Researcher: The target is eukaryotic Sm protein F: MSTFVPVNPTPFLHGLTGKPVMVKLKWGQEYKGFLVSVDSYMNLQLANTEEFVDGTSAGTLGEVLIRCNNVLYIRGIDEE

The starting minibinder is: SLSEIKLKEILAYLKEEFKKAKSKEDVLKLFREAVFFSKLFLFSKEHKEKIKKLMEEAFEEYKDKFGLKEKELEELIEDLMAQ

Backbone model:
Amino acid sequence: MSTFVPVNPTPFLHGLTGKPVMVKLKWGQEYKGFLVSVDSYMNLQLANTEEFVDGTSAGTLGEVLIRCNNVLYIRGIDEE
Amino acid sequence: SLSEIKLKEILAYLKEEFKKAKSKEDVLKLFREAVFFSKLFLFSKEHKEKIKKLMEEAFEEYKDKFGLKEKELEELIEDLMAQ
Repeated sequence: MSTFVPVNPTPFLHGLTGKPVMVKLKWGQEYKGFLVSVDSYMNLQLANTEEFVDGTSAGTLGEVLIRCNNVLYIRGIDEE
Repeated sequence: SLSEIKLKEILAYLKEEFKKAKSKEDVLKLFREAVFFSKLFLFSKEHKEKIKKLMEEAFEEYKDKFGLKEKELEELIEDLMAQ
């Protein structure tokens, strides 16, 4: 059994940890999921993750680890 | 604006954290945090330039003390300025 131990987030991550986010990669893929943790290398762990390619869902991936260097940007998902 | 307020808070945070740095790892972690913030708050090129300047100043301050390599900074600046 493996257990994720989250790294202490910076003050600016507290508002996003535990919330839905969209992560855009430099390579064009988008991932929508629940931000579980960020490590000291700024790698992202997402849960309940859905992948989008060219705006079309490519499926649900569950838990995903995304390396920061592949990330173009991250944003919270608006719930208006 | 909200992004200008966040930029000021982040710059103040990074300046204080750089003062506490005691190792190469501390400085590199702060560089990575700086780059991450630009991705989190969707900073403009103009705002990213201010973050870049802070990183360059910290590099010059600590490069001899902690053995920082210019390539390490260059790779992170390239990531920061990516569009």

All structures and binding outcomes here are computed predictions, not measurements.

True or false: with binder edits Glu33 to Asp, Leu40 to Met and Phe41 to Tyr, the first candidate binds less tightly than the starting design.

Modeller: True, predicted binding is far weaker. In the original second helix, Glu33 rests against target Met42, Leu40 against target Leu16 and Phe41 against target Phe12. The candidate has no reliable placement, and no single edit can be blamed.

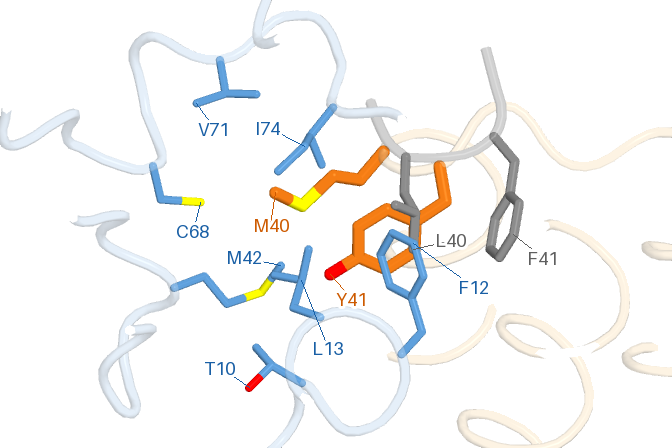
Leu40 to Met and Phe41 to Tyr near target Phe12 and Leu13, with old side chains gray, new ones orange and target residues blue. Throughout, dashed lines are the polar contacts of just the one model drawn; the text goes by what most predictions agree on, which may be fewer bonds.

Researcher: With Glu33 to Gln, Phe37 to Ser and Ala82 to Phe, is the binder stronger or weaker?

Modeller: Stronger, by prediction. Phe82, in the binder's tail, lies against target Lys26, which alanine only grazed. Gln33 brushes target Asn8, Pro9 and Met42, while Ser37 gives up the contact with target Phe12. Binder Tyr13 shifts from target Pro11 to Pro9, and binder Leu40 gains target Leu13. The edits share the credit and carry forward as the best design so far.

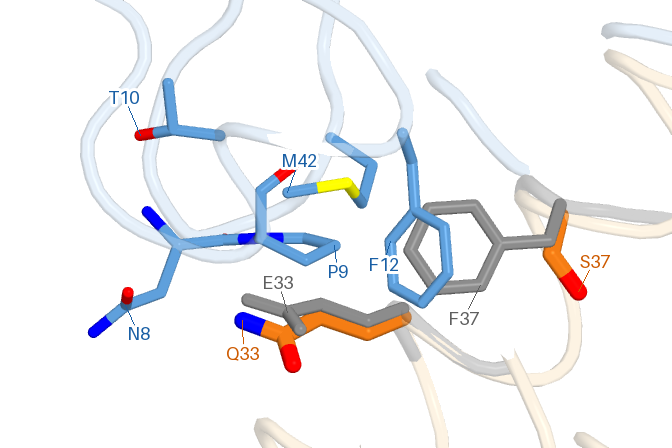
Glu33 to Gln and Phe37 to Ser near target Pro9, Phe12 and Met42.

Researcher: Do Gln33 to Tyr, Lys39 to Val and Phe82 to His together compromise binding?

Modeller: Yes, severely in the prediction. Lys39, in the second helix, hydrogen-bonds to the backbone of target Cys68 and Val71, which valine's side chain cannot do. That may matter, but the edits come together and leave no dependable structure to inspect.

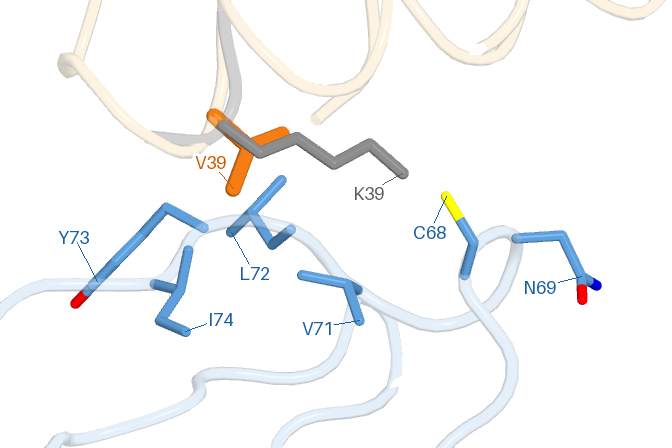
Lys39 to Val, overlaid on the earlier pose, near target Cys68 and Val71.

Researcher: Is the binder improved by Leu40 to Phe?

Modeller: It appears not; predicted binding worsens. Leucine nestles against target Leu13, whereas the ring meets target Leu16 and Ile74 instead. Both side chains are hydrophobic, so shape probably makes the difference.

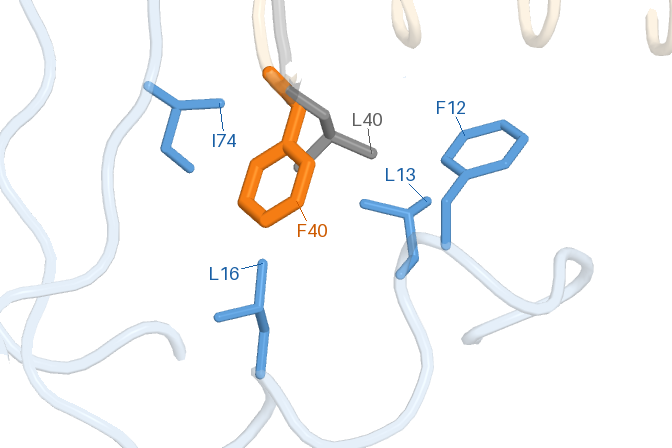
Leu40 to Phe among target Leu13, Leu16 and Ile74.

Researcher: What is your verdict on Phe82 to Leu: help, hindrance or neither?

Modeller: A large predicted hindrance. Leucine still touches target Lys26, so the contacts don't explain the drop. A flat ring may suit the lysine's long chain and charged tip better.

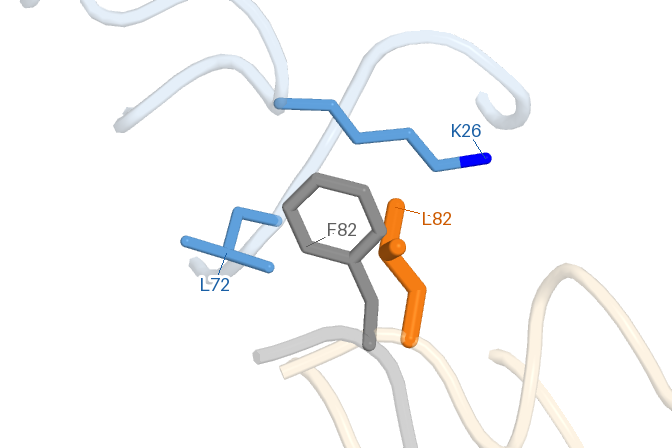
Phe82 to Leu beside target Lys26 and Leu72.

Researcher: Is Leu40 to Gln a favourable edit?

Modeller: No, it is predicted to be very unfavourable, and the binder finds no convincing position. A polar amide is probably a poor replacement for leucine against the greasy side chain of target Leu13.

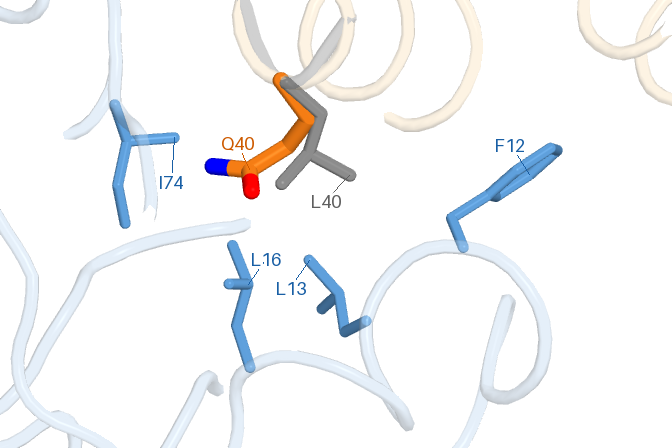
Leu40 to Gln, overlaid on the earlier pose, near target Phe12, Leu13 and Leu16.

Researcher: True or false: the Lys39 to His candidate binds less tightly than the best design so far.

Modeller: True, modelled binding is much weaker, with no trustworthy arrangement of the complex. Besides bonding to the target backbone, lysine lies along target Val71 and Leu72. Shorter and mostly uncharged, histidine probably cannot do both jobs.

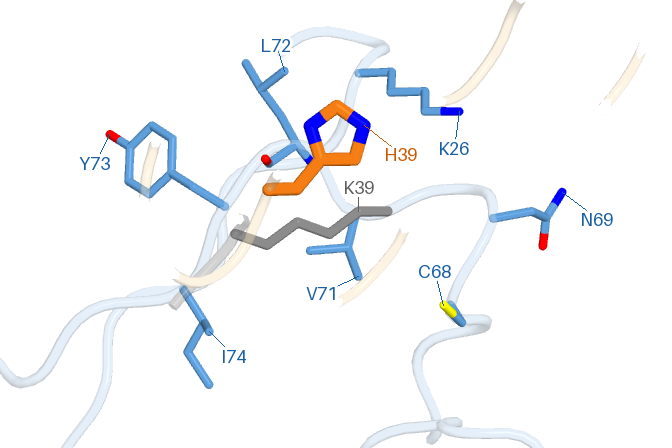
Lys39 to His near target Cys68, Val71 and Leu72.

Researcher: Do Ile10 to Ala, Leu40 to Met and Phe82 to Glu make a stronger binder or a weaker one?

Modeller: A weaker one, as computed. Ala10, in the first helix, touches target Phe12, where isoleucine had no consistent partner. Met40 trades target Leu13 for Phe12 and Leu16, and Glu82 stays against target Lys26. Binder Gln33 and Ser37 also gain target Phe12, but binder Lys39 loses target Leu72. The cost can't be assigned to one edit.

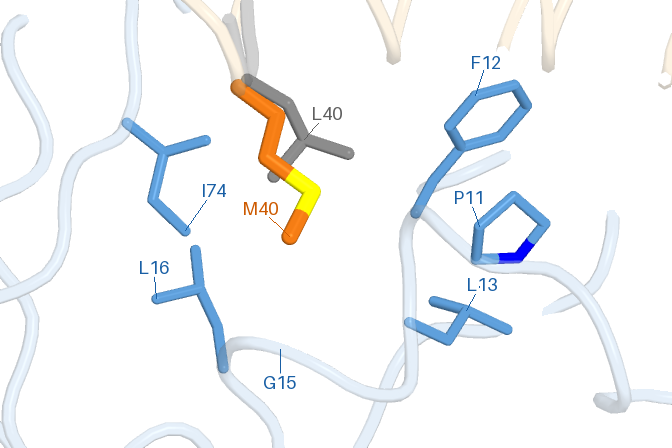
Leu40 to Met among target Phe12, Leu13 and Leu16.

Researcher: Does Lys39 to Arg compromise binding?

Modeller: Yes, predicted binding falls sharply, and the placement becomes uncertain. Arginine keeps the positive charge, so charge alone is not enough. Its broad, flat tip may not fit where lysine's compact amine meets the backbone of target Cys68 and Val71.

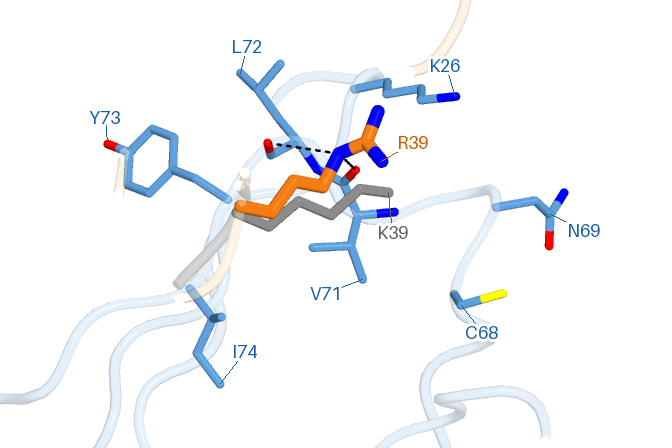
Lys39 to Arg near target Cys68, Asn69 and Val71.

Researcher: Is the binder improved by Gln33 to His?

Modeller: It appears not; computed binding declines. Histidine settles against target Met42, while glutamine only skims that residue and target Asn8 and Pro9. The firmer contact doesn't account for the result.

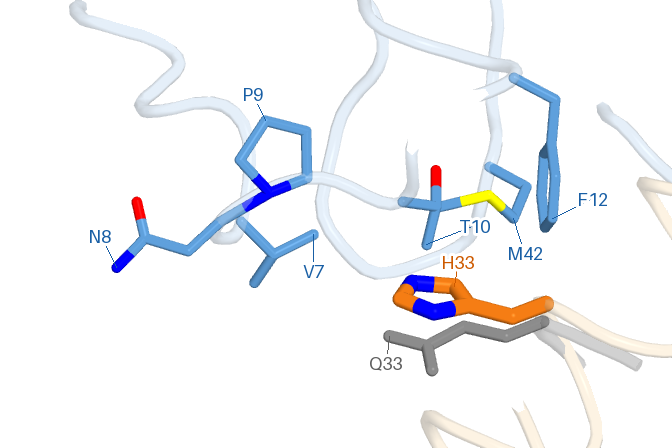
Gln33 to His near target Asn8, Pro9, Thr10 and Met42.

Researcher: And your verdict on Lys8 to Leu?

Modeller: A predicted help, and it joins the best design so far. Lysine at this first-helix position has no lasting target contact, but leucine meets target Phe4. A hydrophobic partner for that ring plausibly helps hold the target's N-terminal stretch against the helix.

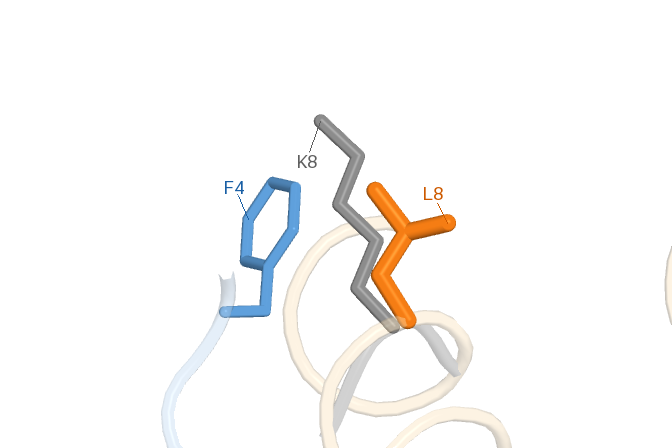
Lys8 to Leu beside target Phe4, with the old binder overlaid on the new pose.

Researcher: Is Gln33 to Asn favourable?

Modeller: No, the prediction is strongly unfavourable. In the updated design, Gln33 hydrogen-bonds to target Thr10 and touches target Met42. Asparagine keeps the bond but loses Met42, and binder Phe82 loses target Leu72. With a side chain one carbon shorter, keeping the bond may strain the fit elsewhere.

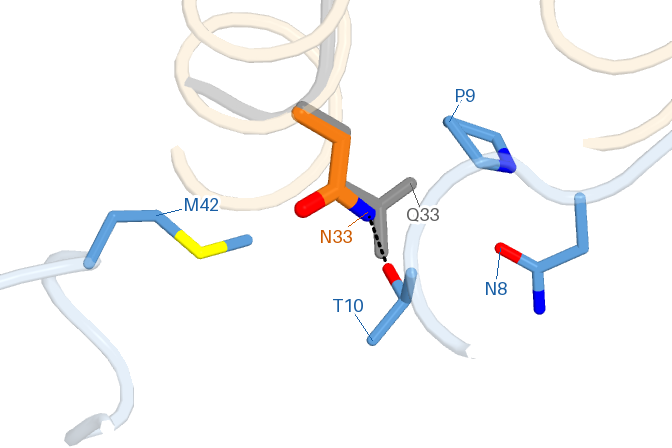
Gln33 to Asn near target Thr10 and Met42.

Researcher: True or false: the Glu9 to Gln candidate binds less tightly than the best design so far.

Modeller: False; it is predicted to bind more tightly, and the edit carries forward. Both residues sit against target Phe4 and Val7 and share a main-chain hydrogen bond with Val7. Glutamine also reaches target Val5. A neutral amide is probably easier to bury among these nonpolar residues than a charged carboxylate.

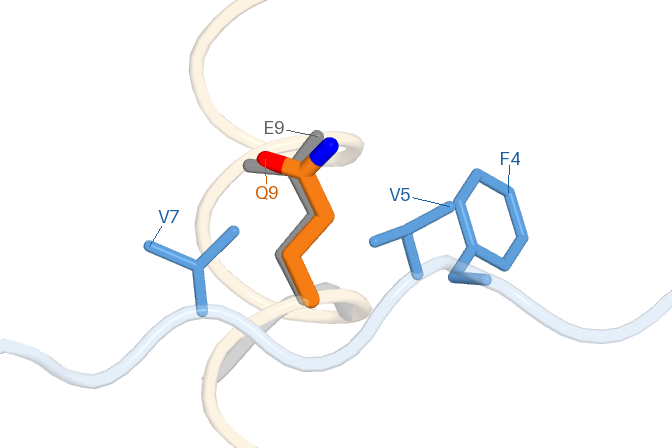
Glu9 to Gln alongside target Phe4, Val5 and Val7.

Researcher: Does Lys39 to Met give a stronger binder or a weaker one?

Modeller: A far weaker one, in the prediction. Methionine preserves the contacts with target Val71 and Leu72 and a main-chain bond with target Ile74, and removes a positive charge close to target Lys26. But the bonds to the backbone of target Cys68 and Val71 vanish, and binder Phe36 loses Cys68. Those bonds seem to outweigh any repulsion.

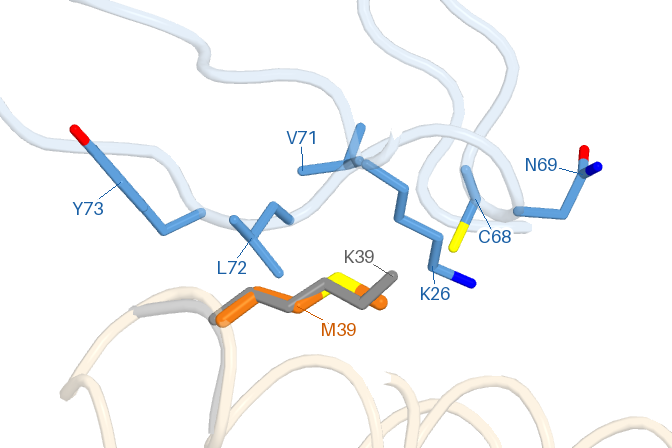
Lys39 to Met near target Lys26, Cys68, Val71 and Leu72.

Researcher: Does Phe82 to Glu, on its own, compromise binding?

Modeller: Yes, modelled binding weakens. Like phenylalanine here, glutamate touches target Lys26 and Trp27. It even adds a salt bridge to Lys26, and binder Asp79 gains a backbone hydrogen bond to that residue. Exposed salt bridges compete with water, so the gain may be worth less than the lost aromatic ring.

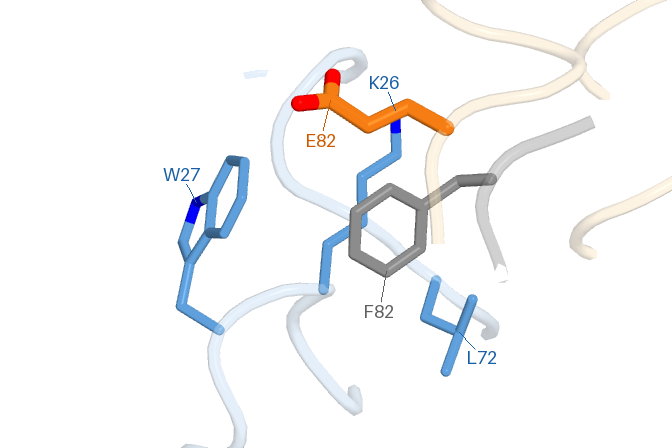
Phe82 to Glu beside target Lys26 and Trp27.

Researcher: Is the binder improved by Phe36 to Arg?

Modeller: It appears not; predicted binding is far worse, with no credible docking. Phe36 projects from the second helix into a hydrophobic patch of target Leu13, Met42, Cys68 and Ile74. Arginine would likely bury a charge there with nothing to offset it.

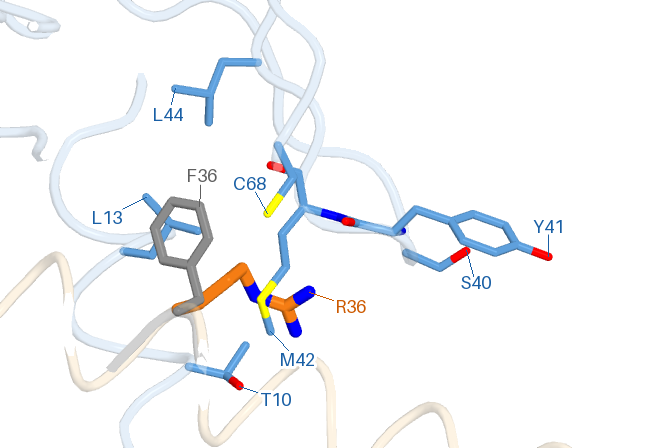
Phe36 to Arg, overlaid on the earlier pose, near target Leu13, Met42 and Cys68.

Researcher: Is Lys39 to Phe a help, a hindrance or neither?

Modeller: A major hindrance, as modelled. The ring keeps target Val71 but loses target Leu72 and all of lysine's hydrogen bonds. Binder Phe36 also parts from target Cys68 and Ile74, suggesting that the bulk disturbs the neighbouring fit.

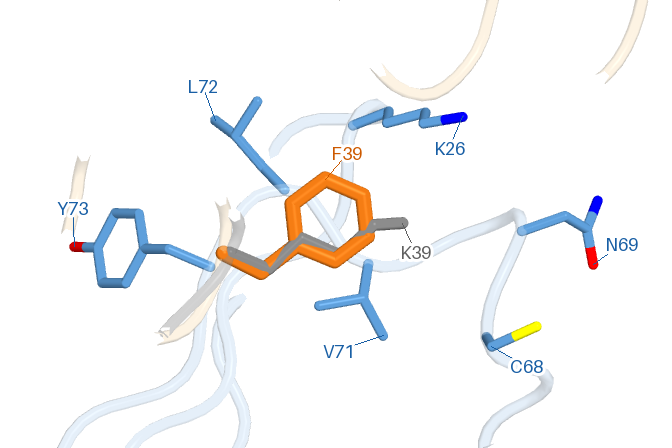
Lys39 to Phe near target Cys68, Val71 and Leu72.

Researcher: Which design is best overall?

Modeller: The one combining Lys8 to Leu, Glu9 to Gln, Glu33 to Gln, Phe37 to Ser and Ala82 to Phe. Its interface is confidently modelled, and its predicted binding is far better than the starting design's.

Its sequence is: SLSEIKLLQILAYLKEEFKKAKSKEDVLKLFRQAVFSSKLFLFSKEHKEKIKKLMEEAFEEYKDKFGLKEKELEELIEDLMFQ

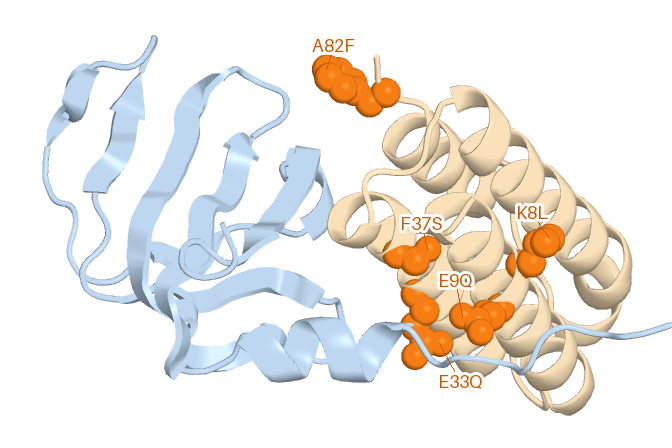
The whole final complex, with the target pale blue, the binder pale orange and side chains that differ from the start as orange spheres.

Researcher: What does this target want from a binder?

Modeller: The predictions favour a second helix with Phe36 in the hydrophobic patch around target Leu13 and Met42, and Leu40 against target Phe12 and Leu13. Lys39 supplies a slender chain and an amine for the target backbone at Cys68 and Val71; every replacement tried fares far worse. At binder position 33, glutamine, which reaches target Thr10, is preferred to asparagine or histidine.

On the first helix, they favour hydrophobic Leu8 and neutral Gln9 against the target's N-terminal stretch around Phe4. Binder Tyr13 lines target Pro6 to Pro9, though it is never varied. Near the binder's other end, the Phe82 ring is favoured against target Lys26 and Trp27, while Asp79, also unvaried, forms a salt bridge with Lys26.

The predictions argue against a positive charge at binder position 36, a polar or aromatic side chain at 40, replacing Lys39 even with arginine, and trading the ring at 82 for leucine or glutamate.